The target is Gp206.

Target sequence: MNKVTVLLERSPYRYVSVGILDNGYPDYRIQKFDEWTKRYKDMYLCDNAMQIDTAMEDFEYTKWLDPDPEVGAYRKWN

Starting nanobody, numbered sequentially along the chain: QVQLVESGGGLVQAGGSLRLSCAVSGRLSRYYAVGWFRQAPGKEREFVATISWSDGSTLYADSVKGRFTISRDTAKNMVFLQMNSLKIEDTALYYCAVTFAVPGESSIPPELAPYWGQGTQVTVSS

Predicted complex (target, then binder):
Amino acid sequence: MNKVTVLLERSPYRYVSVGILDNGYPDYRIQKFDEWTKRYKDMYLCDNAMQIDTAMEDFEYTKWLDPDPEVGAYRKWN
Amino acid sequence: QVQLVESGGGLVQAGGSLRLSCAVSGRLSRYYAVGWFRQAPGKEREFVATISWSDGSTLYADSVKGRFTISRDTAKNMVFLQMNSLKIEDTALYYCAVTFAVPGESSIPPELAPYWGQGTQVTVSS
């Protein structure tokens, strides 16, 4: 049940399915690699296949969903 | 939205052949795969075959390898399942489904697929 199926990896993000929701629909998520813990963490829980597919096709949409899109990408200044 | 309509099911003698068709309406992303699942009476839905929408790569369940061939016509937005050397145990309701392509996997769980057709019955008699 708890197996993570990776649909696409596009650093620092990965797009996954983690099983079935209580309402019977697939549980799609966008995860982001966390440099502090060295693990992927849930960033966004998708409502449906169209939402996760849109994010997979459009990296700007993925970044728009990310509350802190510059964390984990690269150091920005200094 | 994606909608799927299967056709081509029917009654066929063991050793015979049948071709299933699936018309897909709606846009298919390069990350999708289209395929077939089946459910025999009293059994759970099982993976049969998929074809990736990006490059046409195929994946087959072990039980159908060498007998079934999946193909697509991207201009008509159609997917086909050619079923040869049919066996009585191939009797099932066959569903067309849209799922995601999963690199490196040997099968696709039904739980991954968000869009399903209504199914077409295939009955293989002795």

All structures and all changes in binding described here come from computation, not from measurement.

The first trial makes the mutation Leu112→Arg in CDR3 of the starting design, which serves as the initial template. Leu112 rests against the target's Leu7 and forms a backbone hydrogen bond with its Tyr28. The variant is far less likely to bind, by the model. It has no reliable docked structure, but a long, charged side chain probably suits this hydrophobic spot poorly. The template is unchanged.

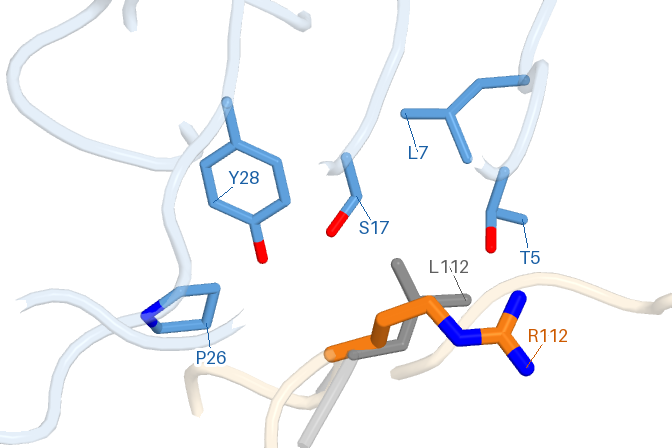
Leu112→Arg overlaid on the template's pose near target Leu7 and Tyr28, with the old side chain gray, the new one orange and target residues blue. Here and below, any dashes link polar atoms that lie close in one sampled model; the text follows the consensus of the predictions, so the two can differ.

The second trial combines Arg27→Asn in CDR1 with Phe100→His in CDR3. Arg27 forms a salt bridge with target Glu57, while Phe100 lies among the target's Leu7, Tyr28, Ala49, Ile52, Asp53 and Met56. The pair is predicted to be very harmful and is dropped. No dependable complex emerges. Either the lost charge or a smaller, more polar ring in a largely nonpolar site could be responsible.

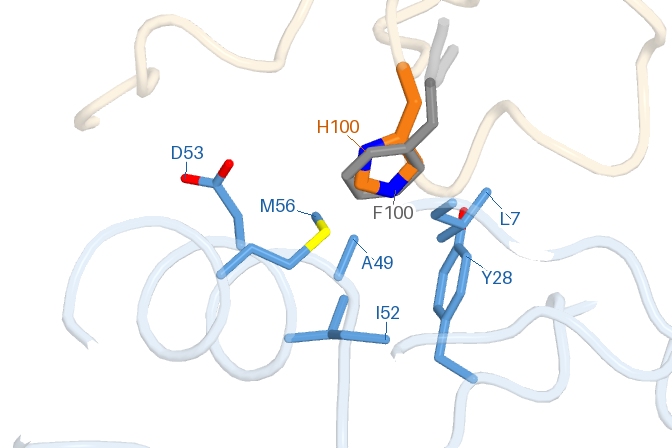
Phe100→His among target Leu7, Tyr28, Ala49, Ile52, Asp53 and Met56.

Next comes Tyr31→Lys in CDR1, where the tyrosine ring lies against the target's Leu8, Met56 and Glu57. This variant underperforms badly in silico and is set aside. Its placement on the target is uncertain. Lysine could in principle pair with Glu57, but it presumably cannot replace the broad face that a ring offers to leucine and methionine.

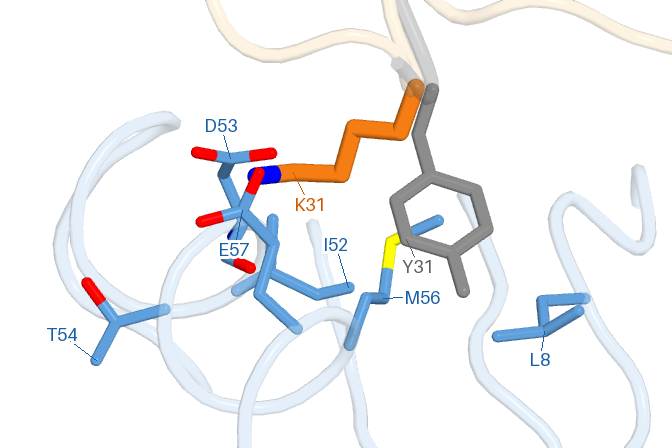
Tyr31→Lys overlaid on the template's pose near target Leu8, Met56 and Glu57.

The fourth trial makes two CDR3 mutations, Glu105→Tyr and Leu112→Ile. Glu105 forms a salt bridge with target Lys3, and Leu112 contacts target Leu7 and Tyr28. The variant is more likely to bind, by the model, and becomes the template. Tyr105 packs against target Thr5 and hydrogen-bonds to the backbone of Val6. Ile112 keeps the backbone bond to Tyr28 but now leans on the target's Thr5 and Ser17. Nearby, binder Val102 moves from Thr5 to Leu7, and Phe100 loses touch with Ala49 and Ile52. Fuller coverage of the target's strands may outweigh the lost salt bridge, although neither mutation can be credited separately.

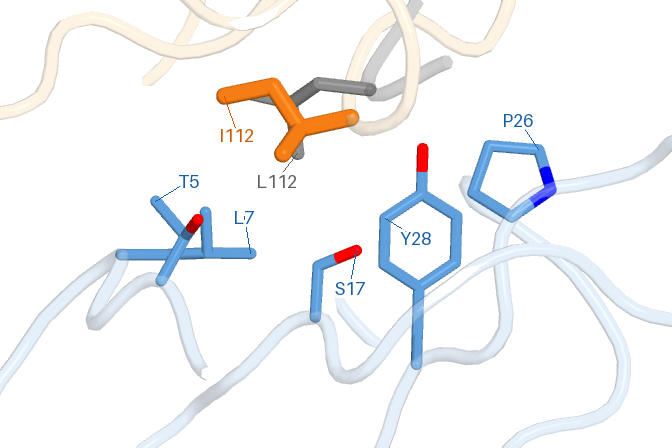
Leu112→Ile beside target Thr5, Leu7, Ser17 and Tyr28.

The fifth trial is Pro114→Ala, at a CDR3 proline that sits against Ala49 in a target helix. The mutation is predicted to be harmful, so proline stays. The alanine only grazes target Tyr28 and Ala49. Binder Val102 also slips back from Leu7 to Thr5, and Tyr105 loses its hydrogen bond to Val6. These more distant shifts suggest that proline helps hold the loop in shape.

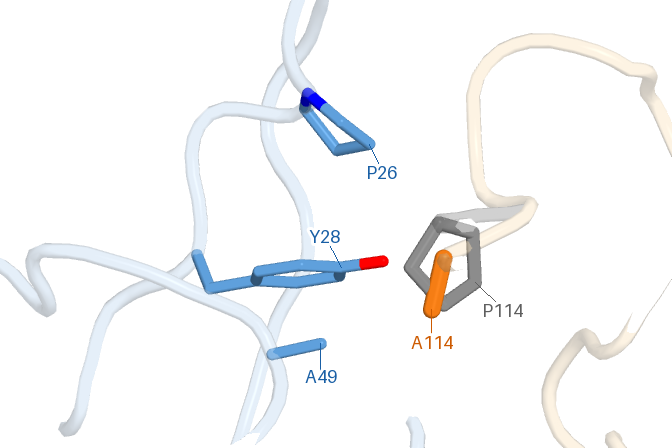
Pro114→Ala near target Pro26, Tyr28 and Ala49.

In the sixth trial, Tyr32→Lys in CDR1 accompanies Pro114→Tyr. The original residues rest on target Asp53 and Ala49, respectively. Together the mutations make binding much less likely, by the model, and neither is kept. The complex cannot be modelled with confidence. Losing the ring at position 32 may matter, as may exchanging a compact, rigid proline for a bulky residue.

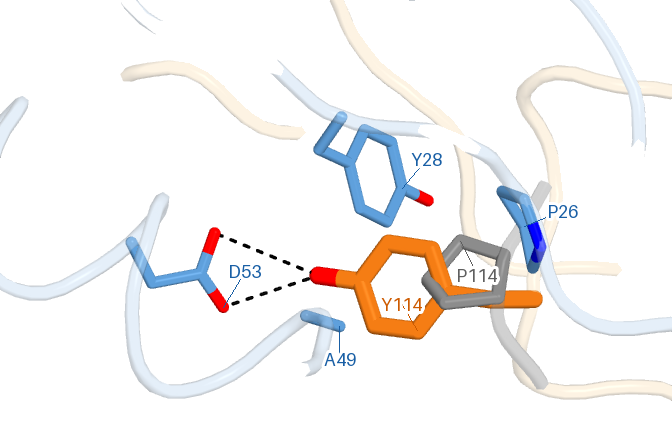
Pro114→Tyr near target Tyr28, Ala49 and Asp53.

The seventh trial pairs Tyr32→Val with Ile112→Val. Tyr32 contacts target Asp53, while Ile112 touches target Thr5 and Ser17 and bonds through its backbone to Tyr28. The variant falls far short of the template in silico and is discarded. There is no trustworthy pose to inspect. Both side chains shrink, which could leave gaps, and valine has no polar group to offer the aspartate.

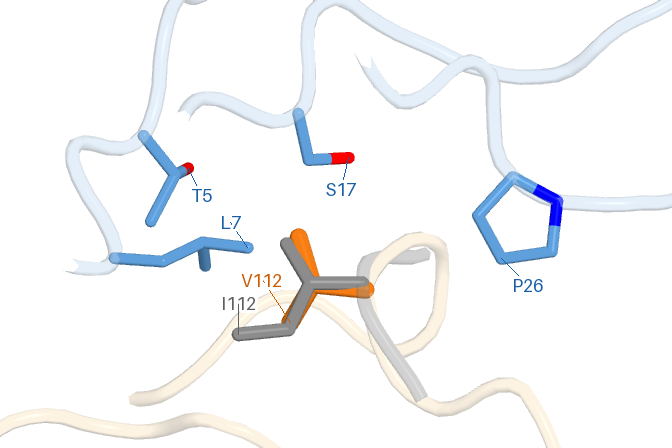
Ile112→Val overlaid on the template's pose near target Thr5, Leu7 and Ser17.

The eighth trial introduces Ala101→Phe and Tyr105→Phe in CDR3. Ala101 makes only glancing contact with target Leu7, whereas Tyr105 packs on target Thr5 and bonds to the Val6 backbone. The combination is predicted to be severely harmful, and the template stands. No convincing binding mode is found. A large ring at position 101 may crowd the loop, and phenylalanine at 105 lacks the hydroxyl that probably makes the bond to Val6.

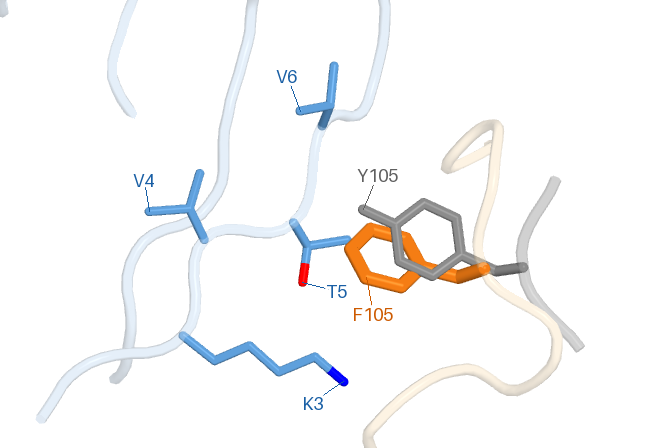
Tyr105→Phe overlaid on the template's pose near target Lys3, Thr5 and Val6.

The ninth trial joins Tyr31→Lys with Phe100→Tyr. In the template, Tyr31 covers the target's Leu8, Met56 and Glu57 and hydrogen-bonds to its Arg10, while Phe100 contacts target Leu7, Tyr28 and Met56. The variant underperforms by a wide margin in silico and is not adopted. Tyr100 keeps the phenylalanine's contacts and adds a hydrogen bond to target Asp53. Lys31 still touches Met56 and forms a salt bridge with Glu57, but gives up Leu8 and Arg10. Given the third trial, the lysine is the likelier cause.

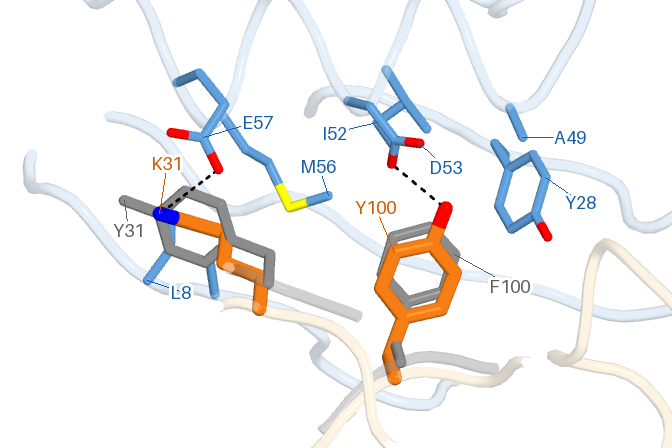
Phe100→Tyr and Tyr31→Lys with target Leu8, Tyr28, Asp53, Met56 and Glu57.

The tenth trial is Ser29→Tyr in CDR1. The serine hydrogen-bonds to target Asp53 and Glu57 and sits close against the latter. By the model, the variant is far less likely to bind, and serine is retained. No reliable pose results, plausibly because a large ring does not fit where the loop closely approaches the target helix.

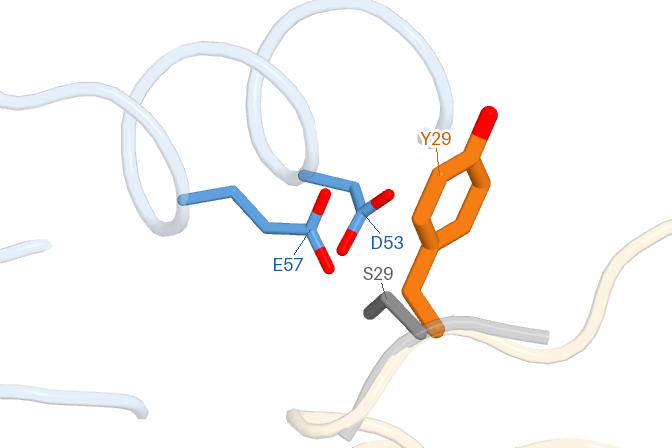
Ser29→Tyr overlaid on the template's pose near target Asp53 and Glu57.

The eleventh trial tests Phe100→Tyr alone, at the ring that contacts the target's Leu7, Tyr28 and Met56. The mutation is predicted to be helpful and enters the template. Tyr100 preserves that packing and also reaches target Asp53 with a hydrogen bond. In CDR1, Tyr32 gains a bond to Asp53 as Ser29 loses one, and Arg27 pairs with target Glu57. Tyrosine appears to suit a nonpolar site with an acid at its edge. This result also pins the ninth trial's predicted loss on Tyr31→Lys.

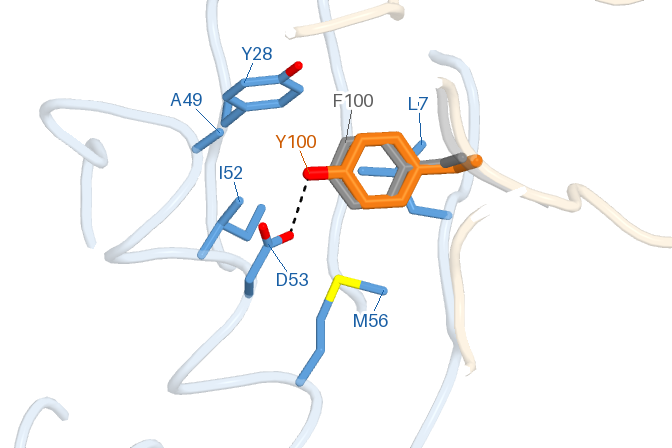
Phe100→Tyr among target Leu7, Tyr28, Asp53 and Met56.

The twelfth trial combines Tyr31→Trp with Ile112→Lys. Tyr31 engages the target's Leu8, Arg10, Met56 and Glu57, and Ile112 its Thr5, Ser17 and Tyr28. In silico the pair underperforms heavily, leaving the template as it is. The docking is too uncertain to assign contacts. Lysine at 112 recalls the arginine of the first trial and may be enough to explain the result, so tryptophan at 31 cannot be judged separately.

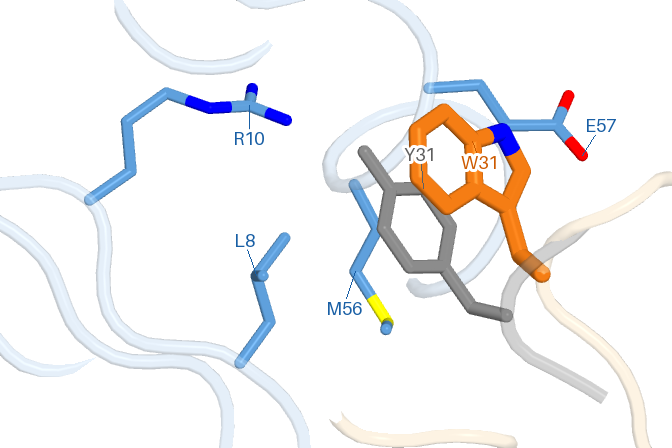
Tyr31→Trp overlaid on the template's pose near target Leu8, Arg10, Met56 and Glu57.

In the thirteenth trial, Val102→Leu is made together with Pro114→Tyr. These CDR3 residues rest on target Leu7 and Ala49, respectively. The mutations are predicted to be highly harmful and are not carried forward. Again no credible complex is obtained. Tyrosine at 114 is shared with the sixth trial, which casts suspicion on it without clearing the leucine.

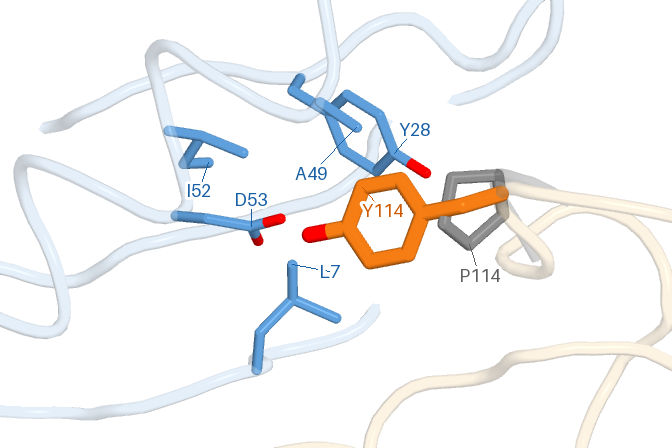
Pro114→Tyr overlaid on the template's pose near target Tyr28, Ala49 and Asp53.

The fourteenth trial makes Ser29→Thr and Tyr32→His in CDR1. Ser29 hydrogen-bonds to target Glu57, and Tyr32 both packs against and bonds to target Asp53. This variant outperforms the template in silico and replaces it. Thr29 rests on Glu57 without the hydrogen bond, and His32 keeps a bond to Asp53. In addition, binder Arg30 gains a salt bridge to Glu57, and Pro114 gains contact with target Tyr28. These modest changes in size may seat the loop better on the acidic helix, but their separate contributions are unknown.

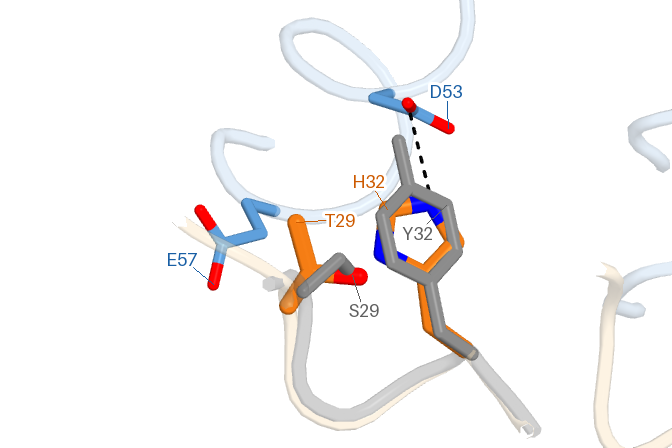
Ser29→Thr and Tyr32→His facing target Asp53 and Glu57.

The fifteenth trial pairs Tyr31→Phe with Pro114→Val. Tyr31 bonds to target Arg10 while covering Leu8, Met56 and Glu57, and Pro114 touches target Tyr28 and Ala49. Binding becomes far less likely, by the model, and both original residues stay. Phe31 keeps the packing but loses the bond to Arg10. Val114 holds Ala49 but not Tyr28, while binder Ile112 picks up target Leu7. The missing hydroxyl, the loss of proline's rigidity, or both may account for the drop.

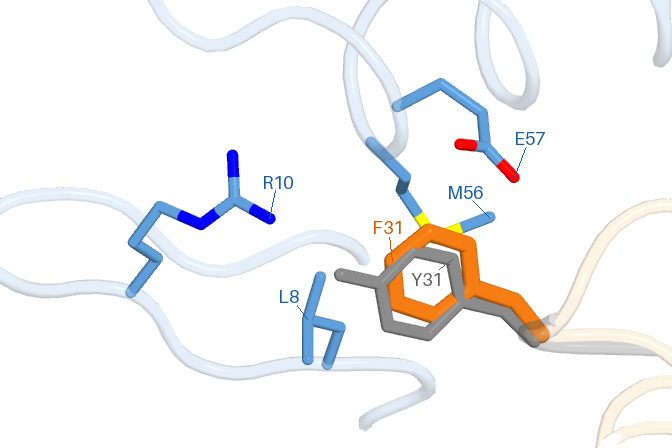
Tyr31→Phe beside target Leu8, Arg10, Met56 and Glu57.

The sixteenth trial is Val102→Ile, where the valine packs against target Leu7. The mutation is predicted to be harmless but brings no clear gain, so the template keeps valine. Ile102 touches the same leucine, and its extra carbon apparently finds nothing new to contact.

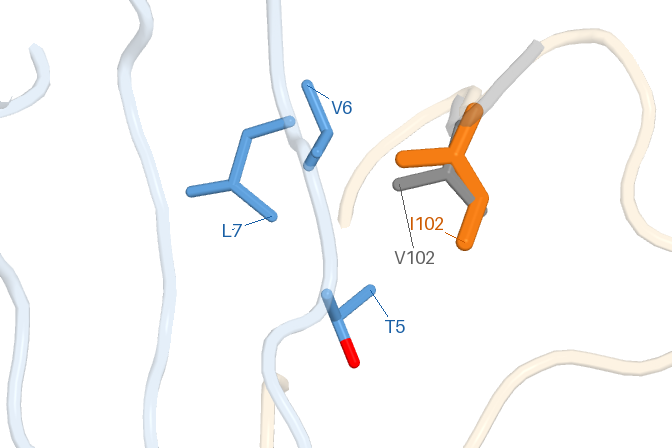
Val102→Ile near target Thr5, Val6 and Leu7.

The best design overall is the template from the fourteenth trial, carrying Ser29→Thr, Tyr32→His, Phe100→Tyr, Glu105→Tyr and Leu112→Ile. It far outperforms the starting design in silico, and its interface is modelled with confidence.

Final sequence: QVQLVESGGGLVQAGGSLRLSCAVSGRLTRYHAVGWFRQAPGKEREFVATISWSDGSTLYADSVKGRFTISRDTAKNMVFLQMNSLKIEDTALYYCAVTYAVPGYSSIPPEIAPYWGQGTQVTVSS

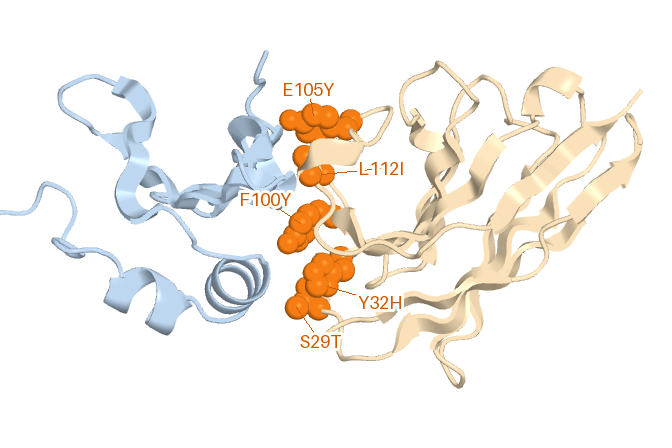
The whole final complex, with the target pale blue, the binder pale orange and side chains that differ from the start as orange spheres.

The predictions favor a binder that covers the nonpolar surface around Gp206's Leu7, Leu8, Tyr28 and Met56 while hydrogen-bonding to the polar groups around it. Tyrosine serves this purpose at binder position 100, reaching target Asp53, and at position 31, reaching target Arg10. Along the acidic helix, the favored CDR1 has a small residue at 29, a hydrogen-bonding ring such as histidine at 32, and Arg30 paired with target Glu57. On the target's strands, the predictions favor Tyr105 together with Ile112, and either valine or isoleucine at 102. Proline is preferred at 114, against target Tyr28 and Ala49.

The clearest things to avoid are lysine at 31, arginine at 112, a bulky ring at 29 and alanine at 114. Other replacements for Tyr31, Tyr105, Ile112 and Pro114 also fare poorly in the model, but only within paired mutations, so the evidence against each is weaker.